Redesigning a small helical binder against ACR, one mutant at a time

The surface covered by this binder is a mixed patch on ACR, a protein from Planctomycetota. One helix offers an arginine, a glutamine, a tyrosine and a threonine. The loops around it add serine, glycine, a second arginine, a second tyrosine and a short stretch with leucine and isoleucine, while a leucine at the end of the chain closes one edge. Such a patch gives a binder greasy spots to cover, charges to pair and polar groups to satisfy. Every structure and every ranking below was computed, and nothing was measured, so whether any of these designs really binds is unknown.

Target sequence: MKRRVCIWVLLAASALPGGCQDRQEAPAVTLGSRRWLVDLATTRQQRYTGLSGRQHLGENVGMLFIYPEPKVLEFCMRGCYIPLDIAFLDADRRVVAMHTMSVEPDLIGQVAYSSDVPAQYALEVGAGQLARAGVRLGDQADFSPAVPPPAKAEAGL

Starting binder, 66 residues: MLTEVDKKLLEIYFVGFKKVVDKFPESEEAKKKLADYKKVAENPTSKEQAEAATSGMINFMFKLLD

Backbone model:
Amino acid sequence: MKRRVCIWVLLAASALPGGCQDRQEAPAVTLGSRRWLVDLATTRQQRYTGLSGRQHLGENVGMLFIYPEPKVLEFCMRGCYIPLDIAFLDADRRVVAMHTMSVEPDLIGQVAYSSDVPAQYALEVGAGQLARAGVRLGDQADFSPAVPPPAKAEAGL
Amino acid sequence: MLTEVDKKLLEIYFVGFKKVVDKFPESEEAKKKLADYKKVAENPTSKEQAEAATSGMINFMFKLLD
Repeated sequence: MKRRVCIWVLLAASALPGGCQDRQEAPAVTLGSRRWLVDLATTRQQRYTGLSGRQHLGENVGMLFIYPEPKVLEFCMRGCYIPLDIAFLDADRRVVAMHTMSVEPDLIGQVAYSSDVPAQYALEVGAGQLARAGVRLGDQADFSPAVPPPAKAEAGL
Repeated sequence: MLTEVDKKLLEIYFVGFKKVVDKFPESEEAKKKLADYKKVAENPTSKEQAEAATSGMINFMFKLLD
């Protein structure tokens, strides 16, 4: 038996380059020049509720919506008190559509914002943040390890 | 504590719920749910009641649309 334990040598591991902690932190999305800590919306109810009722959202805080399968997504500003940016991401986490979404005076959410093509994720952040991050169509998001796989998300709206 | 935002959100969710329920005029269950949730939306008595009503409306709406 030839044990090549030296493969651990790793170790590489012994000198972790600057990133010494591999422990899970809060879920996060990096896109363009910015990183947002995100709340997760993985159930139908979480996605339907979204950021409704939030009167404040930090510059580095957002919500990541996760669907189990790609489909054309439509979002609205139901019950939303603050203007938001949205990026729709395909299964490879590439931006396929973006919108800045306005607060509606009656908060009903009459305007629909579509991905126009299949998307599997949506990232909502405060209005203007995608532009400040330099986000463009085709840019690929990076999800931190705390973001669950899409197979765990509930099907439906 | 029941806030004005809590009450407004409940009202908004009821408006959306009614629009969906109205598409199923043959469902007696939906008619009963609409009447029950209307009473809560008009006179919520606590934050817990308002949140439970919102959650219940969303879940029932998904049942209708599935």

The starting binder met the target with its first and third helices and its last residue. On helix 1, Val5 lay against target Tyr81, Leu9 sat over Ser52, Gly53 and Gly79, Ile12 covered Arg78 and Leu107, and Tyr13 touched Tyr48 and Arg78 and hydrogen-bonded to Ser52. On helix 3, Ile58, Met61 and Phe62 gathered around target Tyr48, and the terminal Asp66 formed a salt bridge with Arg44. This design was the first baseline. Each mutant was compared with the baseline of the moment and replaced it only if it ranked better.

The first mutant was Lys8→Arg/Val15→Leu, both on helix 1. Lys8 had rested on target Leu107, and Val15 on Ile108. Predicted affinity stood level with that of the baseline, which was kept. Arg8 now hydrogen-bonded to the backbone of Asp106, while Leu15 only grazed Ile108. One contact gained and one weakened may roughly have cancelled.

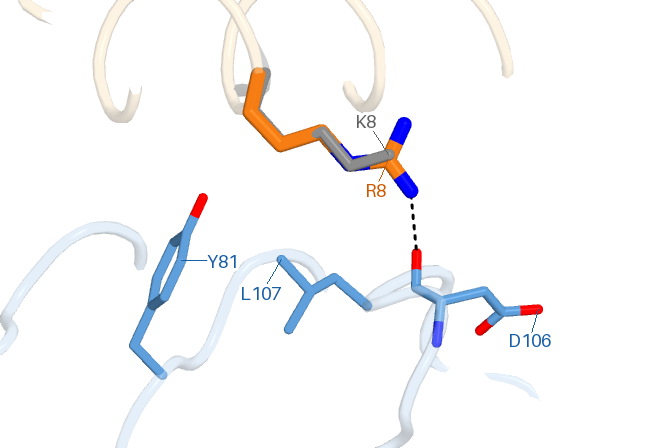
Lys8→Arg on the binder, with the old side chain in gray, the new one in orange and target residues Tyr81, Asp106 and Leu107 in blue. Throughout, dashed lines are the polar contacts of just the one model drawn; the discussion ignores those that don't recur across predictions.

Next came Leu9→Val/Phe62→Tyr. Leu9 had covered Ser52, Gly53 and Gly79; Phe62, on helix 3, had touched Arg44, Tyr48 and Leu157. The mutant behaved in the model as a badly compromised binder, and the baseline stayed. Val9 made only light contact with its old neighbors, Tyr62 kept Arg44 but left Tyr48 and Leu157 for Gly156, and the salt bridge from Asp66 disappeared. The smaller Val9 and the added polarity of Tyr62 probably both suited these greasy contacts less well.

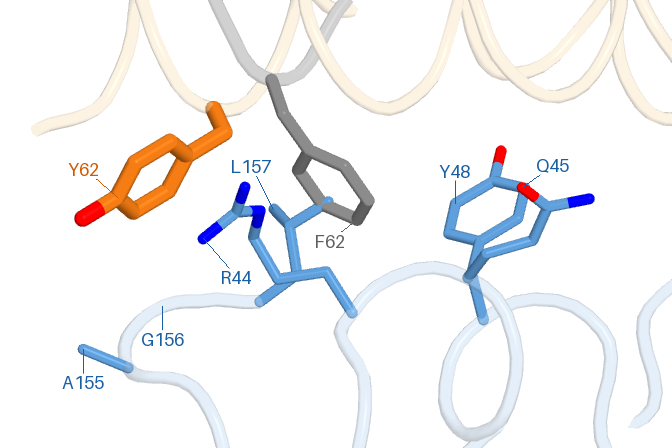
Phe62→Tyr on the binder, near target residues Arg44, Tyr48, Gly156 and Leu157.

Ser55→His/Met61→Tyr changed helix 3 at two points. Ser55 had hydrogen-bonded to target Gln45, and Met61 had lain on Tyr48. With the baseline as reference, predicted affinity decreased, so the replacements were dropped. Yet His55 kept the bond and added packing on Gln45, and Tyr61 reached both Tyr48 and Leu157. The contacts do not explain the decline.

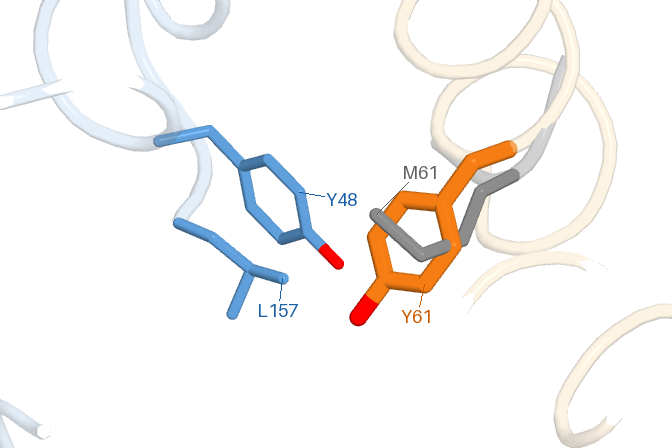
Met61→Tyr on the binder, beside target residues Tyr48 and Leu157.

Leu9→Ser/Asp66→Glu returned to the spot over Ser52, Gly53 and Gly79, and also altered the partner of Arg44. The computed result was a large loss in affinity, and the baseline stood. The model gave no trustworthy placement for this mutant, so its contacts cannot be read. A small, polar serine was probably a poor substitute for leucine's greasy bulk.

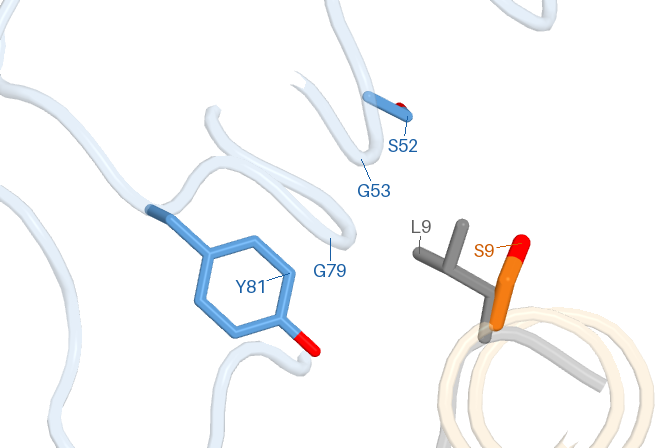
Leu9→Ser on the binder, facing target residues Ser52, Gly53, Gly79 and Tyr81.

Val5→Phe/Ile12→Leu/Val15→Met/Asp66→Glu altered three greasy positions on helix 1 along with the terminal acid. The old residues had touched Tyr81 (Val5), Arg78 and Leu107 (Ile12), Ile108 (Val15) and Arg44 (Asp66). Predicted target binding was greatly diminished, and the baseline was retained. The pose was again unreliable. All four new side chains kept the general character of the old ones, so changed size or shape is the likeliest complaint, but no single replacement can be blamed.

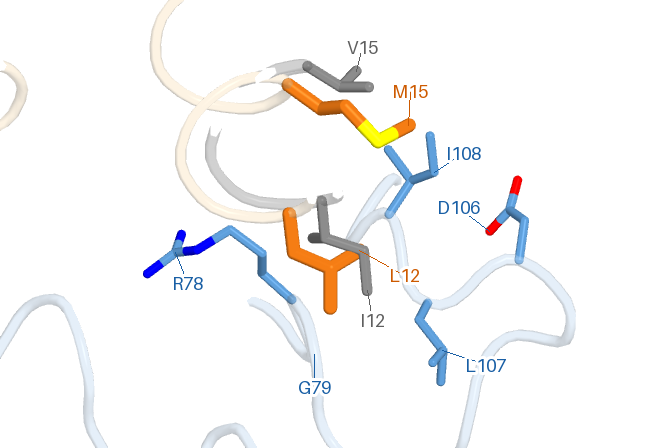
Ile12→Leu and Val15→Met on the binder, near target residues Arg78, Leu107 and Ile108.

Leu9→Met/Asp66→Glu paired another greasy side chain at position 9 with the same glutamate. Predicted affinity stood below that of the baseline, which remained in place. Met9 still covered Ser52, Gly53 and Gly79, and Glu66 kept the salt bridge with Arg44; the one recorded loss was the bond from Tyr13 to Ser52. This mutant differed from the earlier serine one only at position 9 and fell less far, so with Glu66 present, methionine was predicted to serve better there than serine.

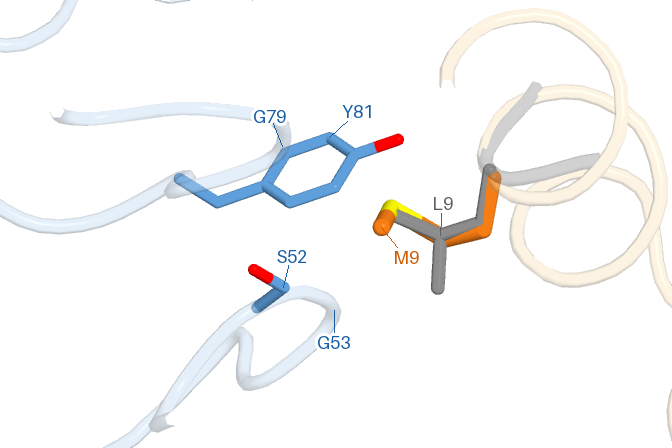
Leu9→Met on the binder, over target residues Ser52, Gly53 and Gly79.

Ile12→Val/Gly16→Asp trimmed one side chain and added another. Ile12 had covered Arg78 and Leu107, while Gly16 had no steady contact. The mutant behaved in the model as a binder equivalent to the baseline, which was not replaced. Val12 held its neighbors and also met Ile108. Asp16 formed a salt bridge with Arg78, as opposite charges should, and a hydrogen bond to Tyr48. Tyr13 again lost its bond to Ser52, which may have offset part of the gain.

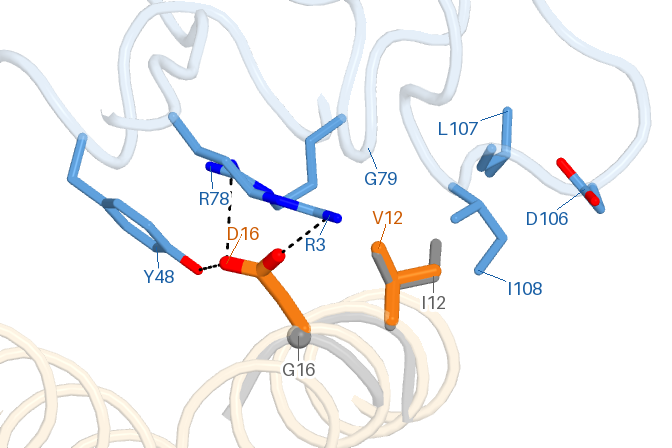
Ile12→Val and Gly16→Asp on the binder, near target residues Tyr48, Arg78, Leu107 and Ile108.

Ile12→Tyr/Ser55→Asp put a large ring over Arg78 and Leu107 and an acid beside Gln45, where Ser55 had hydrogen-bonded. With the baseline as reference, predicted affinity decreased sharply, and the design went no further. No dependable pose emerged. Tyrosine may have been too bulky for isoleucine's place, though the aspartate could have contributed.

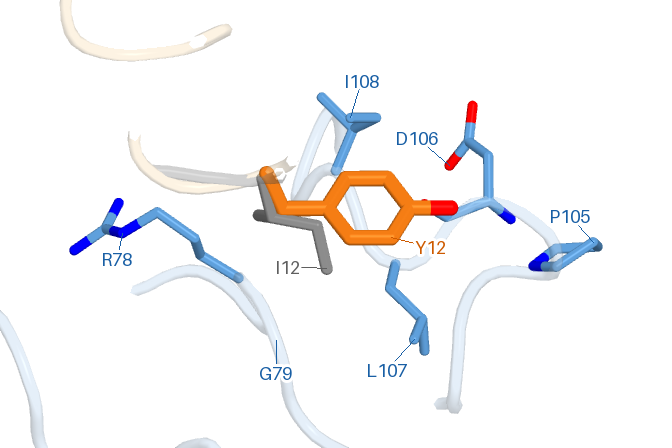
Ile12→Tyr laid onto the earlier design's pose, with target residues Arg78, Leu107 and Ile108 nearby.

Ile12→Thr/Tyr13→Val/Ser55→Tyr/Asp66→Glu touched both helices and the terminal residue. Besides the contacts already described for Ile12, Ser55 and Asp66, it removed Tyr13's packing on Tyr48 and Arg78 and its bond to Ser52. The computed outcome was a large loss in affinity, and the baseline held. The placement could not be trusted. Losing greasy bulk at position 12 and the aromatic ring at position 13 probably hurt, but the four changes cannot be separated.

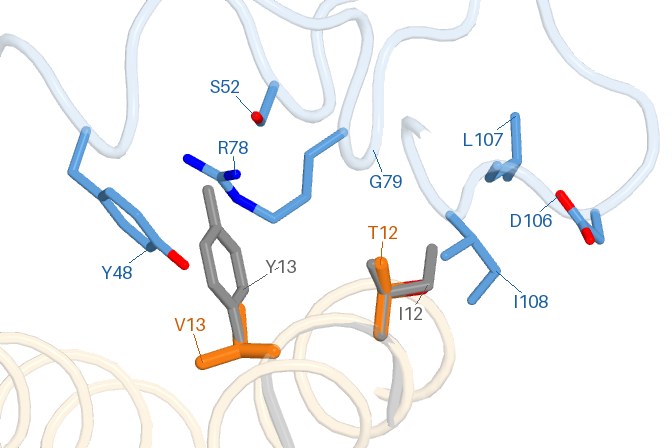
Ile12→Thr and Tyr13→Val laid onto the earlier design's pose, near target residues Tyr48, Ser52, Arg78 and Leu107.

Lys19→Ser/Ile58→Ala shortened two side chains. Lys19 had only brushed Ile108, whereas Ile58 had rested on Gln45 and Tyr48. Predicted target binding was diminished, and the baseline stayed. Ala58 kept Tyr48 but lost Gln45, although Phe62 picked up Gln45 instead. Alanine's small size likely left the contact thinner.

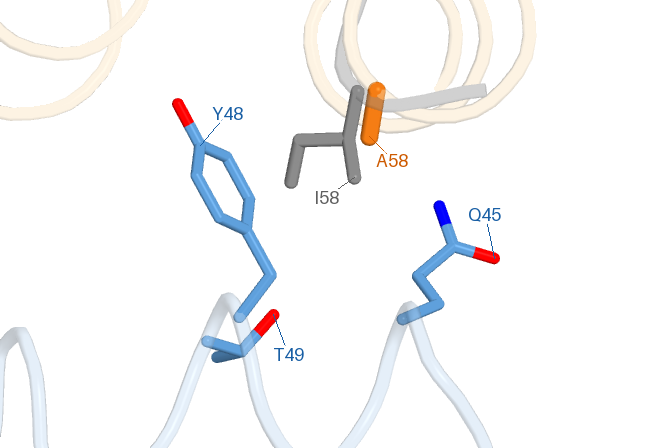
Ile58→Ala on the binder, near target residues Gln45, Tyr48 and Thr49.

Gly16→His/Ile58→Met filled the contact-free glycine position and exchanged one greasy side chain for another over Gln45 and Tyr48. Predicted affinity stood above that of the baseline, and this mutant became the new baseline. His16 lay on Arg78 and hydrogen-bonded to the backbone of Ile108. Met58 kept both old contacts, while Ile12 gained Ile108, Phe62 gained Gln45 and Leu65 gained Leu157. A side chain where there had been none probably helped, though the share due to Met58 is unknown.

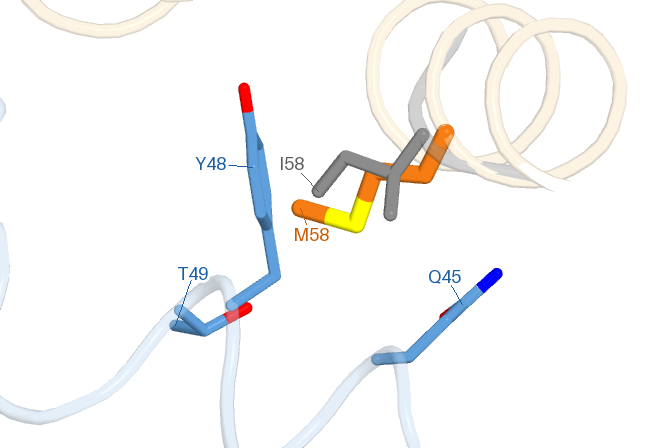
Ile58→Met on the binder, beside target residues Gln45, Tyr48 and Thr49.

His16→Phe/Met61→Ile was built on that design. His16 had its contact with Arg78 and its bond to the backbone of Ile108; Met61 lay on Tyr48. The mutant behaved in the model as a severely compromised binder, and the baseline was unchanged. Phe16 still met Arg78 but could not supply the lost hydrogen bond, and Ile61 merely skimmed Tyr48. Ile12 also lost Gly79 and Ile108, and Tyr13 lost Arg78.

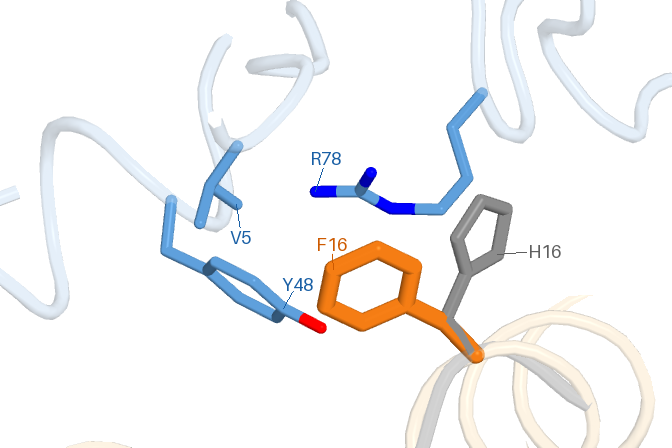
His16→Phe, with the old binder laid onto the new pose, near target residues Val5, Tyr48 and Arg78.

Tyr13→Trp/Lys19→Leu/Asn59→Tyr/Phe62→Leu combined two important contact positions with two marginal ones. Tyr13 had covered Tyr48 and Arg78, and Phe62 had met Arg44, Gln45, Tyr48 and Leu157; Lys19 and Asn59 had scarcely engaged the target. With the baseline as reference, predicted affinity decreased markedly, and the replacements were set aside. Trp13 and Leu62 kept their partners. His16 exchanged its bond to the backbone of Ile108 for bonds to Tyr48 and Arg78, and Ile12 lost Ile108. These shifts do not clearly account for so large a drop.

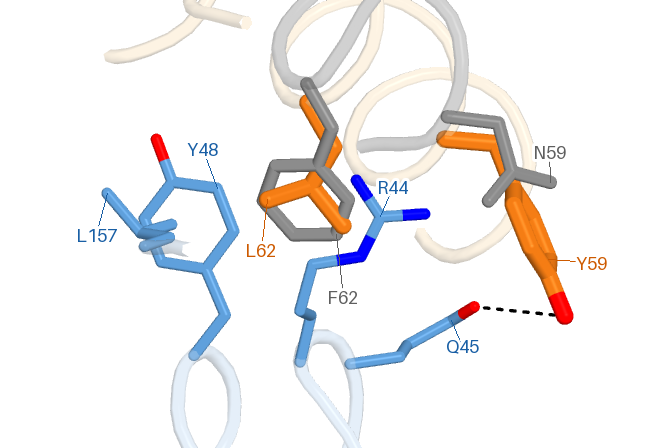
Asn59→Tyr and Phe62→Leu on the binder, near target residues Arg44, Gln45, Tyr48 and Leu157.

Val5→Ile/Phe62→Val enlarged one side chain and reduced another. Val5 had touched Tyr81, and Phe62 its usual four partners. The computed outcome was a loss in affinity, so the baseline remained. Ile5 kept Tyr81 and added Gln55, but Val62 lost Gln45 and Tyr48, and Leu65 lost Leu157. Valine, smaller and without a ring, probably covered too little here.

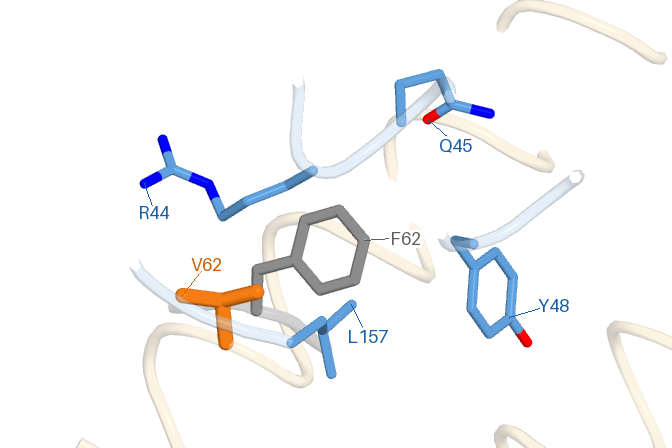
Phe62→Val on the binder, near target residues Arg44, Gln45, Tyr48 and Leu157.

Leu9→Ile/Tyr13→Phe/Glu51→Asp/Asn59→Asp made four modest replacements. Leu9 and Tyr13 held their familiar places on helix 1; on helix 3, Glu51 made no steady contact and Asn59 only grazed Gln45. Predicted target binding was enhanced, and this mutant became the baseline. Ile9 preserved all its contacts, Phe13 touched Thr49 and Ser52 as well as Tyr48 and Arg78, and Asp59 hydrogen-bonded to Gln45. Val5 gained Gly53, and the backbone of Ser55 gained a bond to Gln45. The fuller contacts probably helped, but the credit cannot be divided.

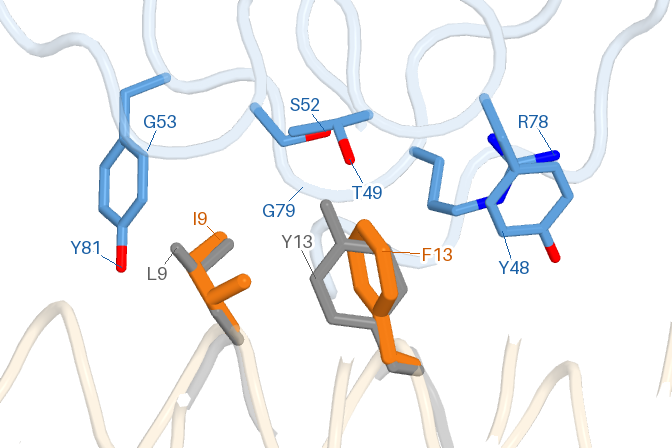
Leu9→Ile and Tyr13→Phe on the binder, near target residues Tyr48, Ser52, Gly53, Arg78 and Gly79.

Val5→Lys/Ile9→Leu/Phe13→Tyr/Thr54→Ile reversed two of those changes and added two more. Val5 had covered Gly53, Gln55 and Tyr81; Thr54 had no steady contact. Predicted affinity stood far below that of the baseline, which was kept. Lys5 held only Gln55, and Leu9 thinned to light touches, although Tyr13 regained a bond to Ser52. Since leucine and tyrosine had served in earlier baselines, the charged lysine in a greasy spot is a likely contributor.

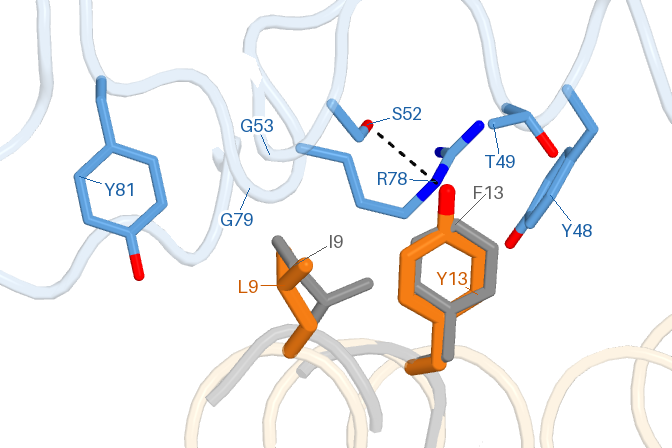
Ile9→Leu and Phe13→Tyr on the binder, near target residues Tyr48, Ser52, Gly53, Arg78 and Gly79.

Ile9→Asn/His16→Phe/Asp59→Asn/Phe62→Asp struck four contact positions: Ile9 over Ser52, Gly53 and Gly79, His16 at Arg78 and Ile108, Asp59 at Gln45, and Phe62 across Arg44, Gln45, Tyr48 and Leu157. The mutant behaved in the model as a profoundly compromised binder, and the baseline survived. No reliable contacts could be assigned. Polar or charged groups replacing greasy ones at positions 9 and 62 are a plausible cause.

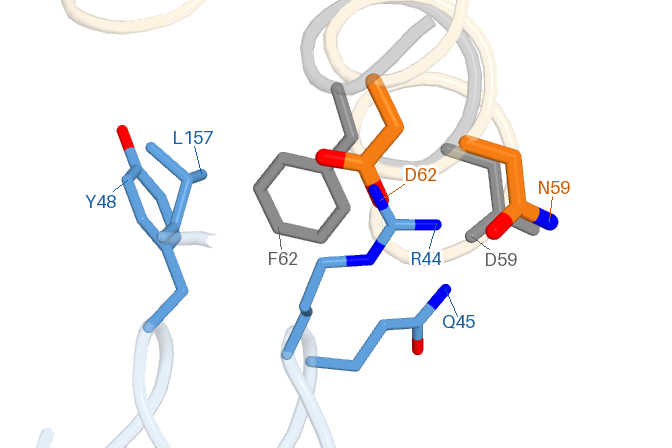
Asp59→Asn and Phe62→Asp laid onto the earlier design's pose, near target residues Arg44, Gln45, Tyr48 and Leu157.

Lys8→Ser/Ile9→Met/Val15→Ala/Ser55→Phe left helix 1 with two smaller side chains and helix 3 with a larger one. Lys8 had met Leu107, Val15 had met Ile108, and Ser55 had bonded to Gln45 through both side chain and backbone. With the baseline as reference, predicted affinity decreased greatly, and nothing was carried forward. Met9 and Ala15 kept their contacts, but Ser8 lost Leu107, Phe55 replaced its hydrogen bonds with packing on Gln45 and Tyr48, and Val5 lost Gly53 and Tyr81. A new salt bridge from Asp59 to Arg44 evidently did not compensate.

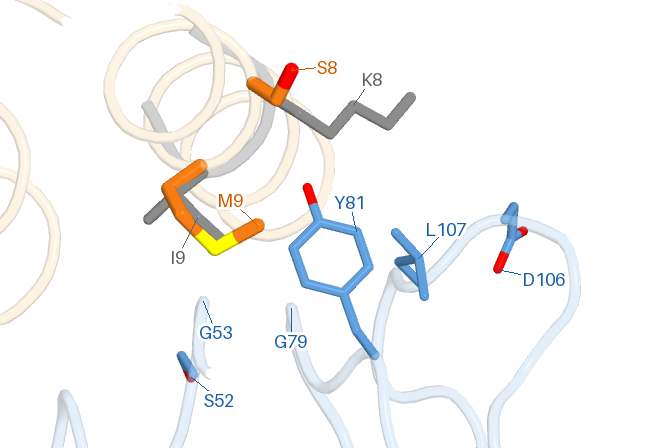
Lys8→Ser and Ile9→Met on the binder, near target residues Ser52, Gly53, Gly79, Tyr81 and Leu107.

Ser55→Ile/Met58→Val/Leu65→Ile/Asp66→Phe altered the far end of the binder. Met58 had covered Gln45 and Tyr48, Leu65 had met Leu157, and Asp66 had paired with Arg44. The computed outcome was a loss in affinity, and the baseline stood. Val58 held its contacts, and Ile55 kept only the backbone bond to Gln45. Ile65 barely reached Leu157, while Phe66 moved onto Gly156 and Leu157. Phenylalanine carries no charge, so the salt bridge was gone, a likely part of the cost.

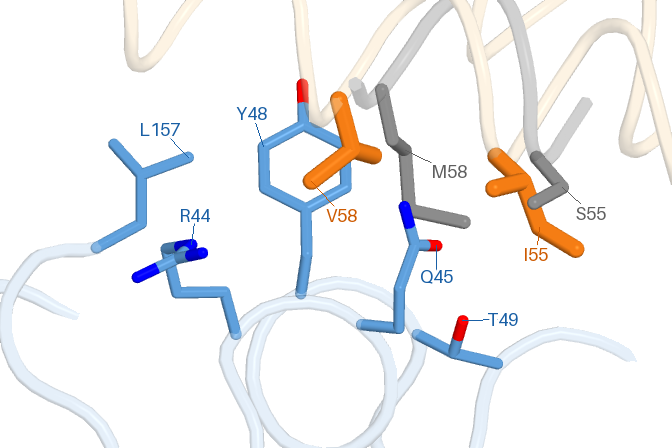
Ser55→Ile and Met58→Val on the binder, near target residues Gln45, Tyr48 and Thr49.

The best design overall was therefore the last baseline, which joined Gly16→His/Ile58→Met with Leu9→Ile/Tyr13→Phe/Glu51→Asp/Asn59→Asp. It was predicted to bind far better than the starting design.

Final binder: MLTEVDKKILEIFFVHFKKVVDKFPESEEAKKKLADYKKVAENPTSKEQADAATSGMMDFMFKLLD

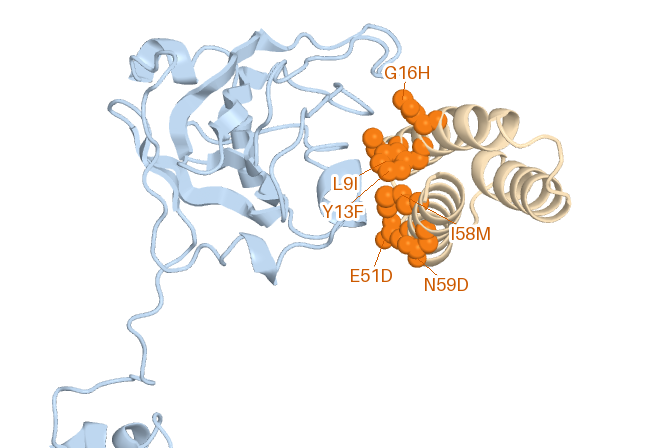
The whole final complex, with the target in pale blue, the binder in pale orange and the side chains that differ from the start as orange spheres.

What does this target want from a binder? Every mutant carried at least two replacements, so these lessons are what the predictions favored, not proven rules. On helix 1, position 9 called for a greasy side chain of good size over Ser52, Gly53 and Gly79: isoleucine appeared in the best design, leucine in its predecessors, and mutants with valine, serine or asparagine fell far. Position 5 favored valine against Tyr81, and position 12 isoleucine, with valine tolerated in one level result. Position 13 wanted an aromatic ring beside Tyr48 and Arg78; phenylalanine and tyrosine both served in baselines, while the tryptophan mutant fared badly. At position 16, histidine offered both packing and a hydrogen bond, and both mutants with phenylalanine there dropped sharply.

On helix 3, phenylalanine at position 62 looked hardest to replace: mutants with tyrosine, leucine, valine or aspartate all declined. Methionine suited positions 58 and 61 around Tyr48. A small serine at 55 and an aspartate at 59 answered Gln45, and the terminal Asp66 answered Arg44. What to avoid, on these predictions, is polarity or charge in the greasy contacts at 5, 9 and 62, undersized side chains at 9 and 58, and the loss of the acid facing Arg44. A final caution is that several mutants kept most of their contacts and still ranked worse, so a full list of contacts does not guarantee a better prediction.